# Substitutions in a nanobody directed at a polymerase beta-like protein

The target is a polymerase beta-like region protein from the Patescibacteria group.

Target sequence: MSKIKQEKLNKMKKRVKRYIEILVEDGFPVTQAYIFGSYARGDFKKYSDIDVCIVSPKLRRNWNKNEAYLWRKTLAVDHTIEPIGYSPEGFKQDFILGREIRKNGIRIV

Starting nanobody, numbered sequentially along the chain: QVQLVESGGGSVQAGGSLRLSCAASGNFTFGYLAGWFRQGPGKEREGVASIHGSGGRKYYTDSVKGRFTISQDNAKNTIYLQMNSLKPEDTAMYFCAGFPPEDDDDEDAPEEMYWGRGTQVTVSS

All structures here are computed, so every effect on binding is a prediction and not a measurement.

## 1. Y59M/M113Q

In the starting binder, which serves as the first reference, Tyr59 of CDR2 rests against the target's Ile96 and Leu97. Met113 of CDR3 lies against target Gln93 and hydrogen-bonds to it through the backbone. Y59M/M113Q ranks far lower. No reliable binding pose emerges, so either set of contacts may be important.

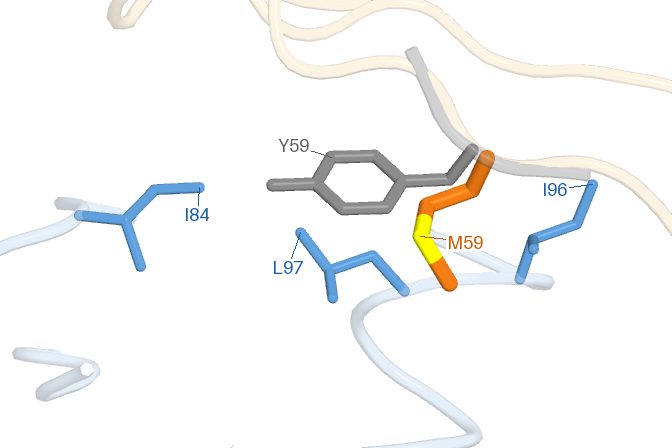
Y59M is shown with the old side chain in gray, the new one in orange, and target Ile84, Ile96 and Leu97 in blue. The close-ups each come from a single predicted structure, whose polar contacts are dashed; the text follows the consensus of the predictions, so the two can differ.

## 2. D106L/E112L

Leucine replaces two acidic CDR3 residues, Asp106 and Glu112, which only graze target Arg61 and Gln93, respectively. The pair is predicted to be harmless but brings no gain and is not kept. Leu106 finds no lasting partner and Leu112 remains marginal, suggesting that neither is placed to bury its hydrophobic surface.

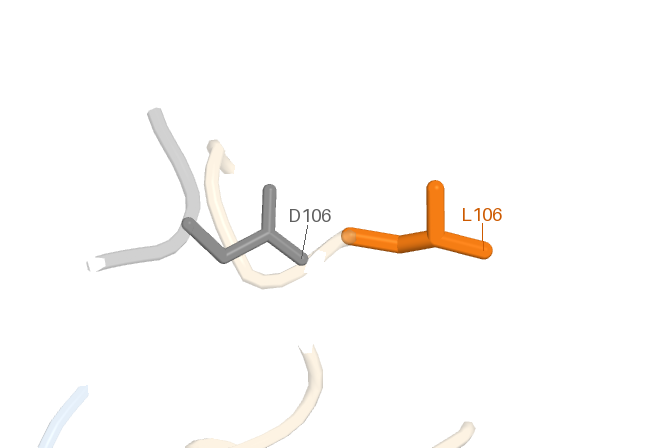
D106L is shown with the old binder overlaid on the new pose and no target residue near enough to draw.

## 3. E102L/D108N

The binder's Glu102 lies against target Arg60 and Arg61, whereas its Asp108 has no persistent contact. E102L/D108N ranks higher and becomes the reference.

Leu102 stays against Arg61 and forms a backbone-to-backbone hydrogen bond with target Asn62, while Asn108 brushes Arg61. The backbone of binder Glu107 also bonds to Arg61, although binder Arg57 loses its salt bridge to target Asp51. Removing two charges from a very acidic loop may help its backbone settle against the target, but neither substitution can be credited alone.

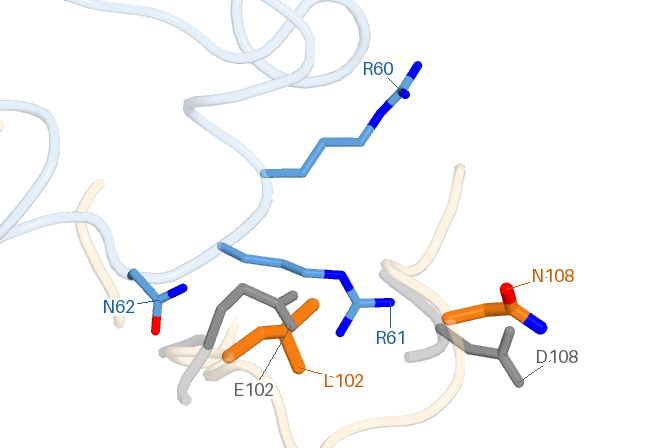
E102L/D108N is shown beside target Arg60, Arg61 and Asn62.

## 4. L102E/M113D

This step returns Leu102, the partner of target Arg61 and Asn62, to glutamate, and puts aspartate in place of Met113, which contacts target Gln93. The combination is predicted to be very harmful and yields no dependable pose. Since the starting binder docks with Glu102, suspicion falls mainly on the short, charged Asp113.

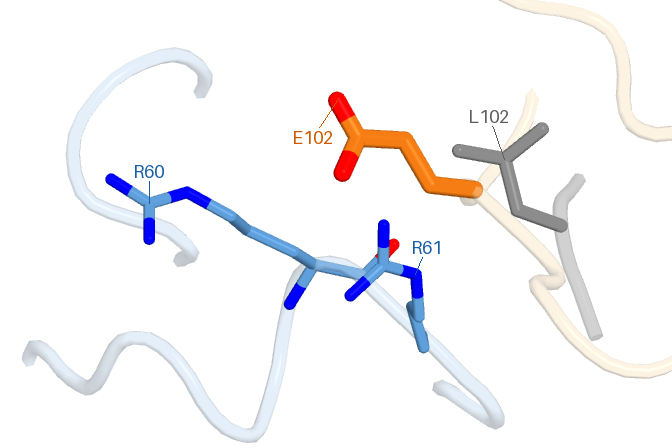
L102E appears next to target Arg60 and Arg61.

## 5. Y32L/R57F

Tyr32 of CDR1 sits against target Trp63 and Tyr86 and hydrogen-bonds to both the backbone and side chain of Ser87. Binder Arg57 only skims target Trp71 and Glu82 to Ile84. With Y32L/R57F, the design ranks far lower.

Leu32 retains only Trp63, while Phe57 reaches target Phe36, Ile84 and Leu97. The added hydrophobic contact apparently cannot make up for the tyrosine's ring and hydrogen bonds.

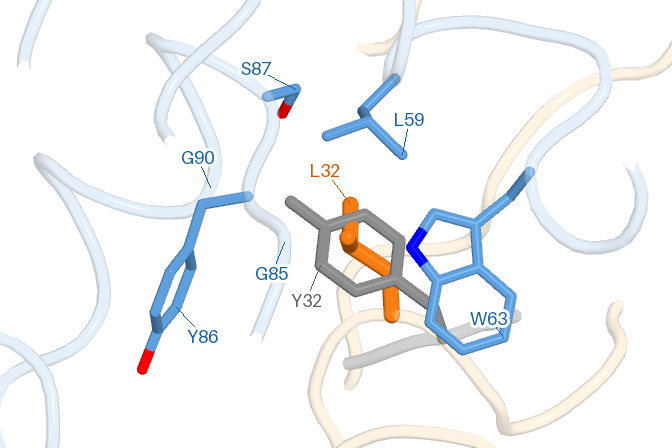
Y32L is shown among target residues including Trp63, Tyr86 and Ser87.

## 6. H52S/E111A

His52 of CDR2 contacts target Trp63, Ile84 and Tyr86 and bonds to the backbone of Gly85. Binder Glu111 uses its own backbone to bond to target Gln93. H52S/E111A is predicted to be strongly harmful.

Ser52 bonds to target Asp94 instead, Ala111 meets target Glu89, and binder Leu102 loses its hold on Arg61 and Asn62. Serine is probably too small to fill the histidine's place, although the alanine may share the blame.

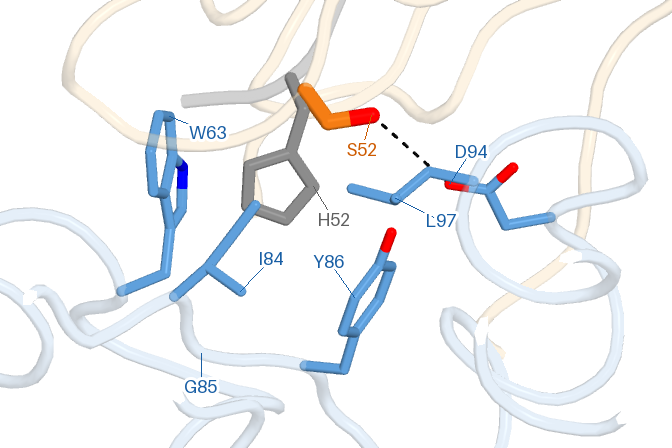
H52S is drawn with target residues including Trp63, Ile84, Gly85, Tyr86 and Asp94.

## 7. S54R/R57G

In CDR2, Ser54 hydrogen-bonds to target Glu67, and Arg57 has only glancing contacts. S54R/R57G ranks about level with the reference, which is retained. Arg54 touches and bonds to target Asn64, while Gly57 makes no stable contact. One polar interaction seems to replace another, and the Arg57 side chain appears dispensable in this setting.

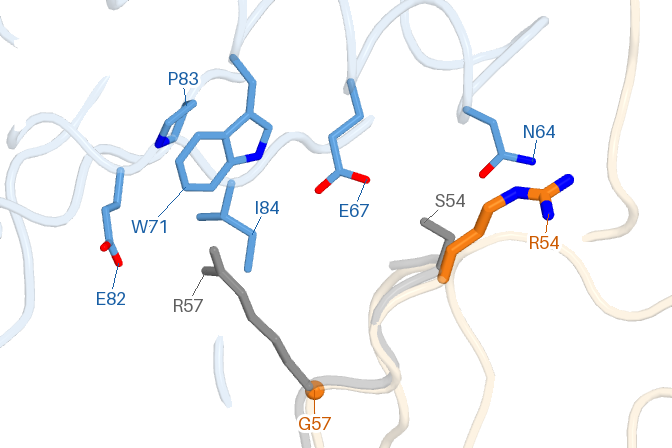
S54R/R57G is shown with target Asn64, Glu67, Trp71 and Glu82 to Ile84.

## 8. E111H/M113N

The binder's Glu111 and Met113 both bond to target Gln93 through their backbones, and the methionine also leans on it. E111H/M113N ranks far lower, with no trustworthy pose. Glutamine, aspartate and asparagine at position 113 have now all accompanied this result. That suggests a need for methionine's nonpolar side chain, though none was tested alone.

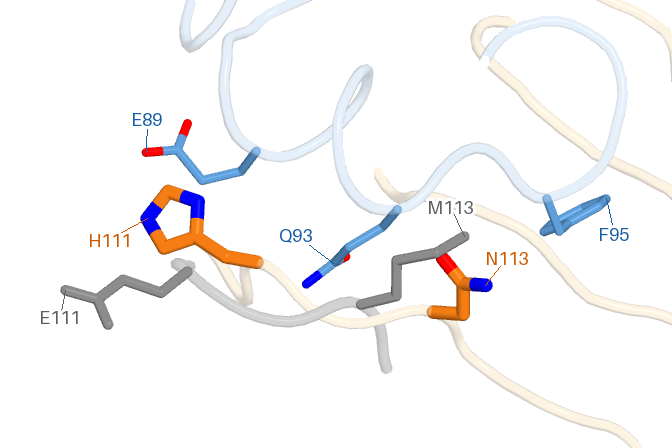
E111H/M113N appears with target Glu89, Gln93 and Phe95.

## 9. Y32V/D106K

Valine replaces Tyr32, the partner of target Trp63, Tyr86 and Ser87. Lysine replaces Asp106, whose backbone bonds to target Arg61 in the current reference. The step is predicted to be very harmful.

Val32 touches only Trp63, Lys106 has no steady partner, and binder Tyr59 loses target Ile96. Valine probably cannot span the tyrosine's site, and a positive charge near the target's arginines may add to the cost.

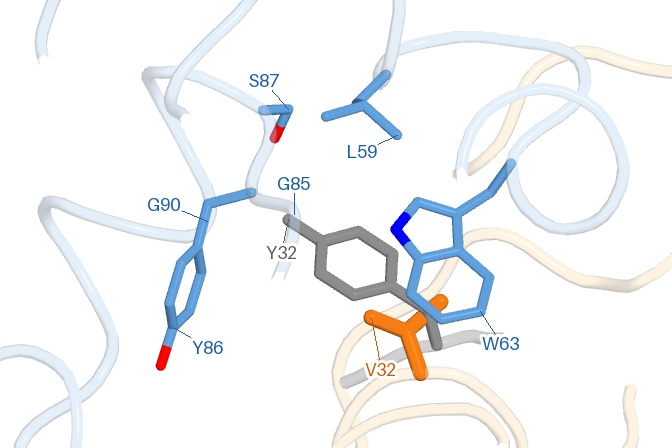
Y32V is shown at the target surface around Trp63, Tyr86 and Ser87.

## 10. Y32F/N108E

Y32F removes only the hydroxyl from the binder residue that bonds to target Ser87, while N108E alters one that brushes target Arg61. The resulting design ranks far lower.

Phe32 contacts target Trp63 and Gly90 but loses Tyr86 and Ser87, and Glu108 settles against target Arg60 and Arg61. Binder Leu33, Tyr59 and Leu102 also lose contacts, so the hydroxyl may help to position the wider interface.

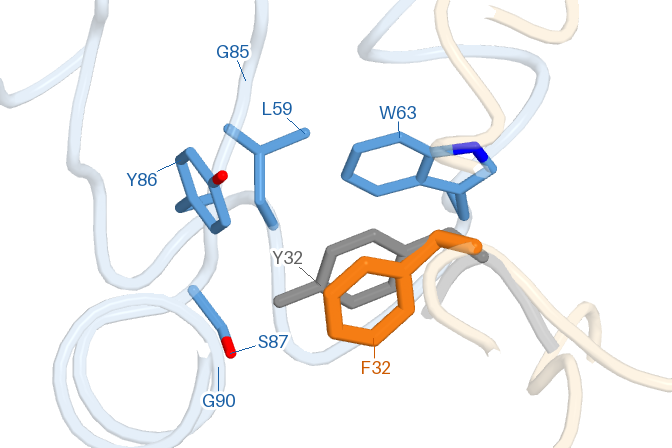
Y32F is drawn with target residues including Trp63, Ser87 and Gly90.

## 11. S50P/G53S

Both CDR2 residues make only light contact, Ser50 with target Asp94 and Ile96, and Gly53 with target Trp63. S50P/G53S is predicted to be severely harmful, and no convincing pose is found. The old contacts do not explain this. Proline's rigidity or the loss of glycine's flexibility may distort the loop carrying binder His52.

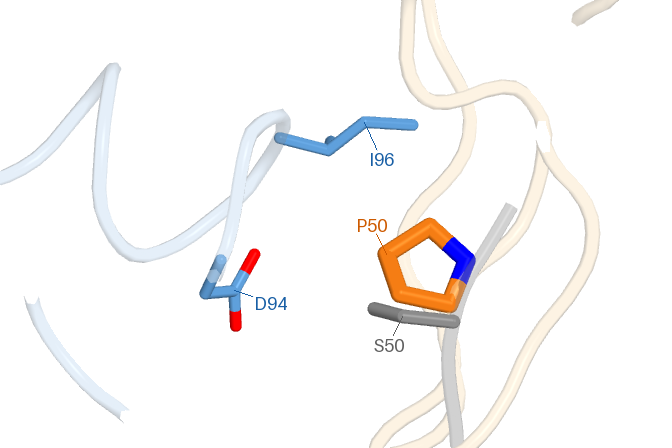
S50P appears beside target Asp94 and Ile96.

## 12. Y32R/D106Y

Arginine takes the place of Tyr32 against target Trp63, Tyr86 and Ser87, and tyrosine replaces Asp106, a backbone partner of target Arg61. This variant ranks far below the reference.

Arg32 keeps only Trp63, and Tyr106 merely grazes target Arg60 and Arg61. Binder His52 also loses its bond to target Gly85. Although arginine is long and can donate hydrogen bonds, it seems unable to reproduce the tyrosine's geometry.

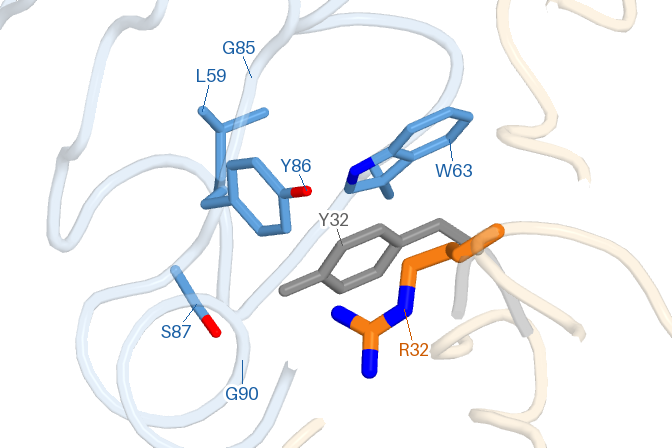
Y32R is shown near target Trp63, Gly85, Tyr86 and Ser87.

## 13. Y32F/F99H

This step removes the hydroxyl of Tyr32, the partner of target Ser87, and puts histidine in place of Phe99, which covers target Glu89 and Gly90. Together the substitutions are predicted to be strongly harmful.

Phe32 again contacts target Trp63 and Gly90 without bonding to Ser87, and His99 only brushes target Gln93. Two poor outcomes with different partner substitutions point toward the missing hydroxyl, though weaker packing at position 99 may contribute.

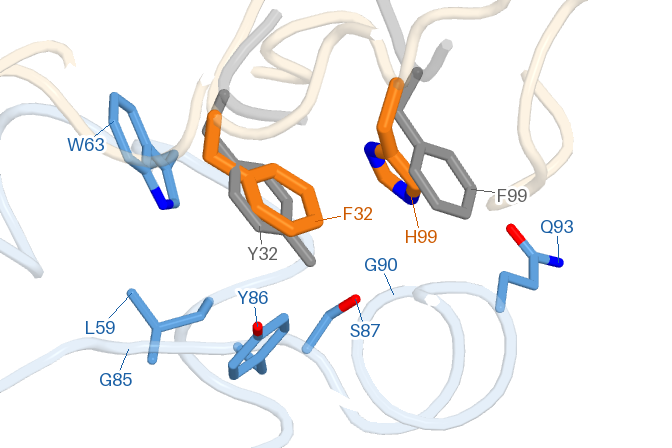
Y32F/F99H is drawn with target residues including Trp63, Ser87, Gly90 and Gln93.

## 14. L33K/R57Y

Leu33 of CDR1 rests on target Gly90 and Asp94, while binder Arg57 lies loosely near target Trp71 and Glu82 to Ile84. L33K/R57Y ranks far lower and cannot be placed reliably on the target. Because position 57 tolerated glycine in step 7, burial of the lysine's charge is a plausible cause, but a poor fit of the bulky tyrosine remains possible.

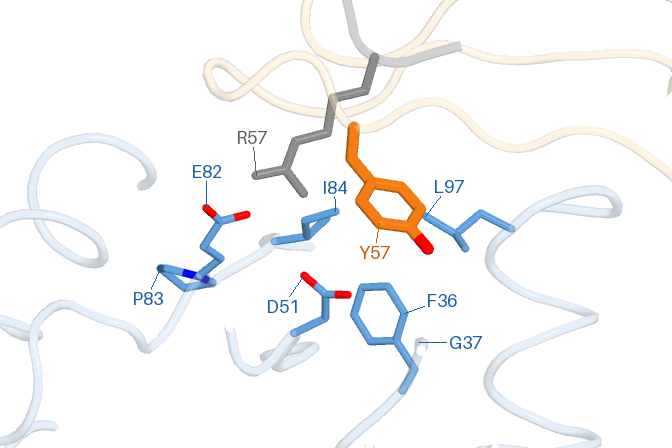
R57Y is shown among target residues including Phe36, Asp51, Ile84 and Leu97.

## 15. P101A/D104G

In CDR3, Pro101 has no lasting target contact, and Asp104 hydrogen-bonds to target Asn62. P101A/D104G is predicted to be helpful and is carried forward as the new reference.

Ala101 likewise has no steady partner, but the Gly104 backbone bonds to both target Arg61 and Asn62, while binder Asp103 gives up its backbone bond to Arg61. Greater backbone freedom from either substitution may let the loop fit more closely, as may the removal of another negative charge.

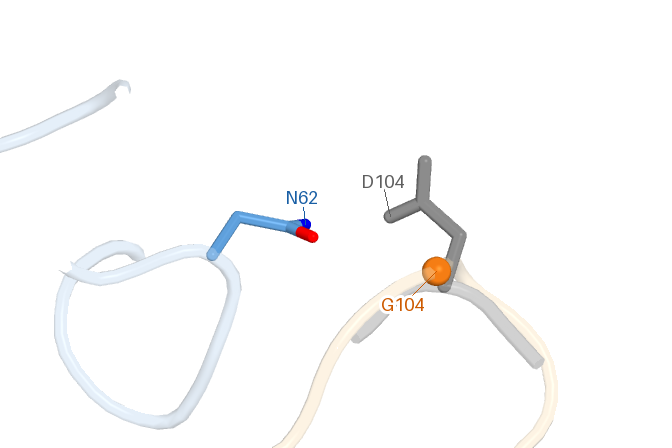
D104G appears beside target Asn62.

## 16. Y32L/S50R

Binder Tyr32 now presses against target Ser87 in addition to its earlier contacts, and binder Ser50 still skims target Asp94 and Ile96. Y32L/S50R ranks far lower, leaving no credible pose. Leucine cannot supply the tyrosine's side-chain hydrogen bonds. Since a Leu32 variant still docked in step 5, crowding by Arg50 may be a further problem.

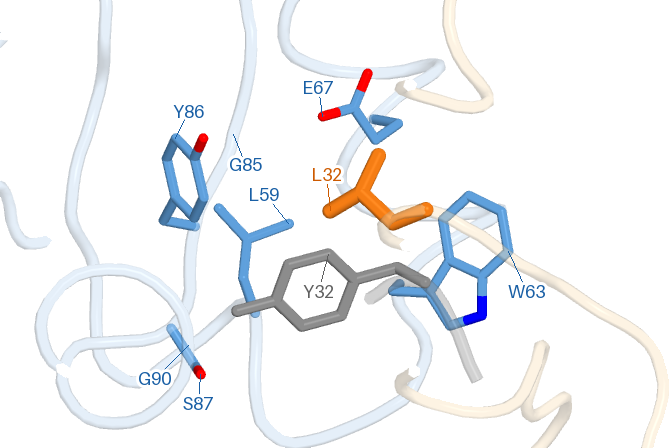
Y32L is drawn with target residues including Trp63, Glu67, Tyr86 and Ser87.

## 17. E111P/E112I

The backbone of binder Glu111 bonds to target Gln93, which the neighbouring Glu112 only grazes. E111P/E112I is predicted to be harmful, though less so than the preceding step. Pro111 contacts target Arg60 in place of Gln93, Ile112 has no stable partner, and binder His52 loses target Trp63. Proline may reshape this stretch of backbone at the expense of the Gln93 bond.

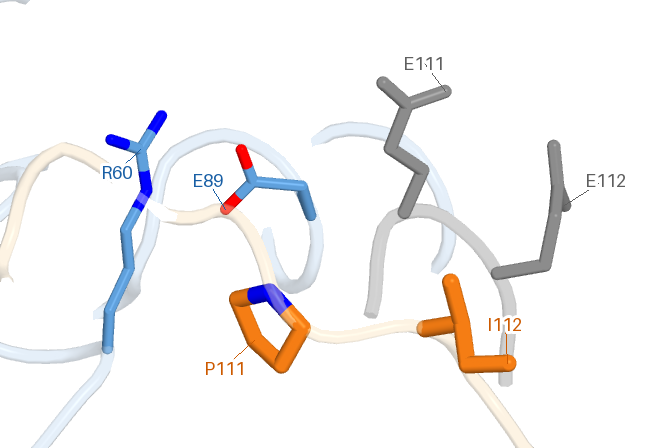
E111P/E112I is shown with target Arg60 and Glu89, the old binder overlaid on the new pose.

## 18. L102Y/G104D

The binder's Leu102 and Gly104 both engage target Arg61 and Asn62. L102Y/G104D, which enlarges the first and restores aspartate at the second, ranks far lower.

Tyr102 preserves the leucine's contacts, whereas Asp104 loses the backbone bonds and scarcely reaches either target residue. This implicates the loss of glycine, although an earlier reference carried Asp104 and the contacts may not explain the whole drop.

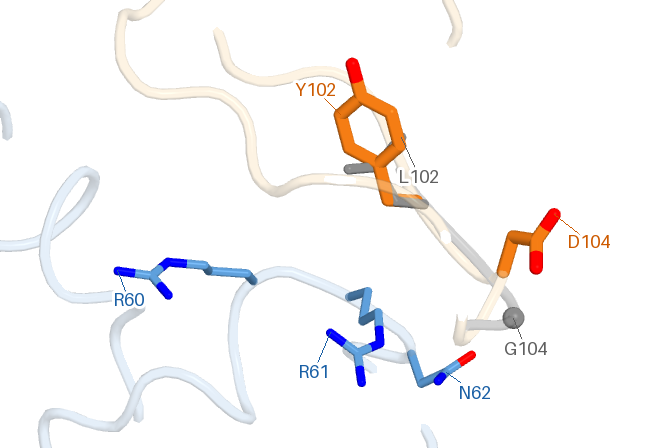
L102Y/G104D appears alongside target Arg60, Arg61 and Asn62.

## 19. G53L/G104E

Two binder glycines gain side chains: Gly53, which lightly touches target Trp63, and Gly104, whose backbone bonds to target Arg61 and Asn62. The pair is predicted to be very harmful.

Leu53 rests against Trp63, but Glu104 only brushes Asn62, and binder Glu111 comes close to the like-charged target Glu89. An acidic side chain at position 104 again seems to disturb the loop's fit, though leucine may also strain CDR2.

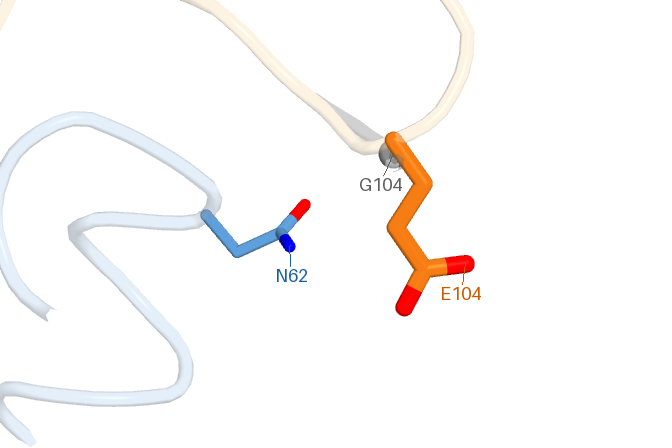
G104E is shown next to target Asn62.

## The final design and what the target favors

The best design is the reference from step 15, which carries P101A/E102L/D104G/D108N. It ranks far higher than the starting nanobody, and its interface is predicted with confidence.

Final sequence: QVQLVESGGGSVQAGGSLRLSCAASGNFTFGYLAGWFRQGPGKEREGVASIHGSGGRKYYTDSVKGRFTISQDNAKNTIYLQMNSLKPEDTAMYFCAGFPALDGDDENAPEEMYWGRGTQVTVSS

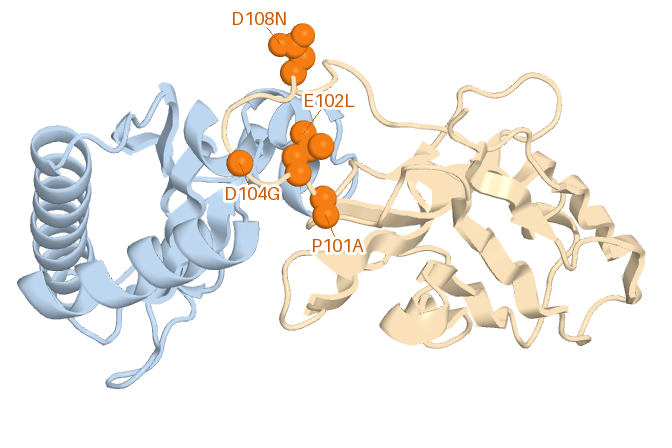
The final complex is shown with the target in pale blue, the binder in pale orange, and side chains that differ from the start as orange spheres.

Because every step changes two residues, preferences at single positions are inferences. The predictions most consistently favor tyrosine at binder position 32, with a ring for target Trp63 and Tyr86 and a hydroxyl for Ser87. Beside it, they favor His52, which combines ring packing with a bond to the target's Gly85 backbone. They also support keeping the binder's nonpolar and aromatic Leu33, Tyr59, Phe99 and Met113 against the target stretch from Glu89 to Leu97. Binder Phe37 contacts target Phe95 but is untested.

Opposite target Arg60 to Asn62, the predictions favor a less acidic CDR3 that hydrogen-bonds through its backbone, with leucine at 102 and glycine at 104, despite the target's positive charge there. Binder positions 54, 57, 106 and 112 accept some changes without predicted gain. The changes to avoid, on these predictions, are replacing Tyr32, shrinking His52, putting a polar residue at 113 or an acid at 104, and, less certainly, placing proline at 50 or 111 or adding bulk at 50 or 53.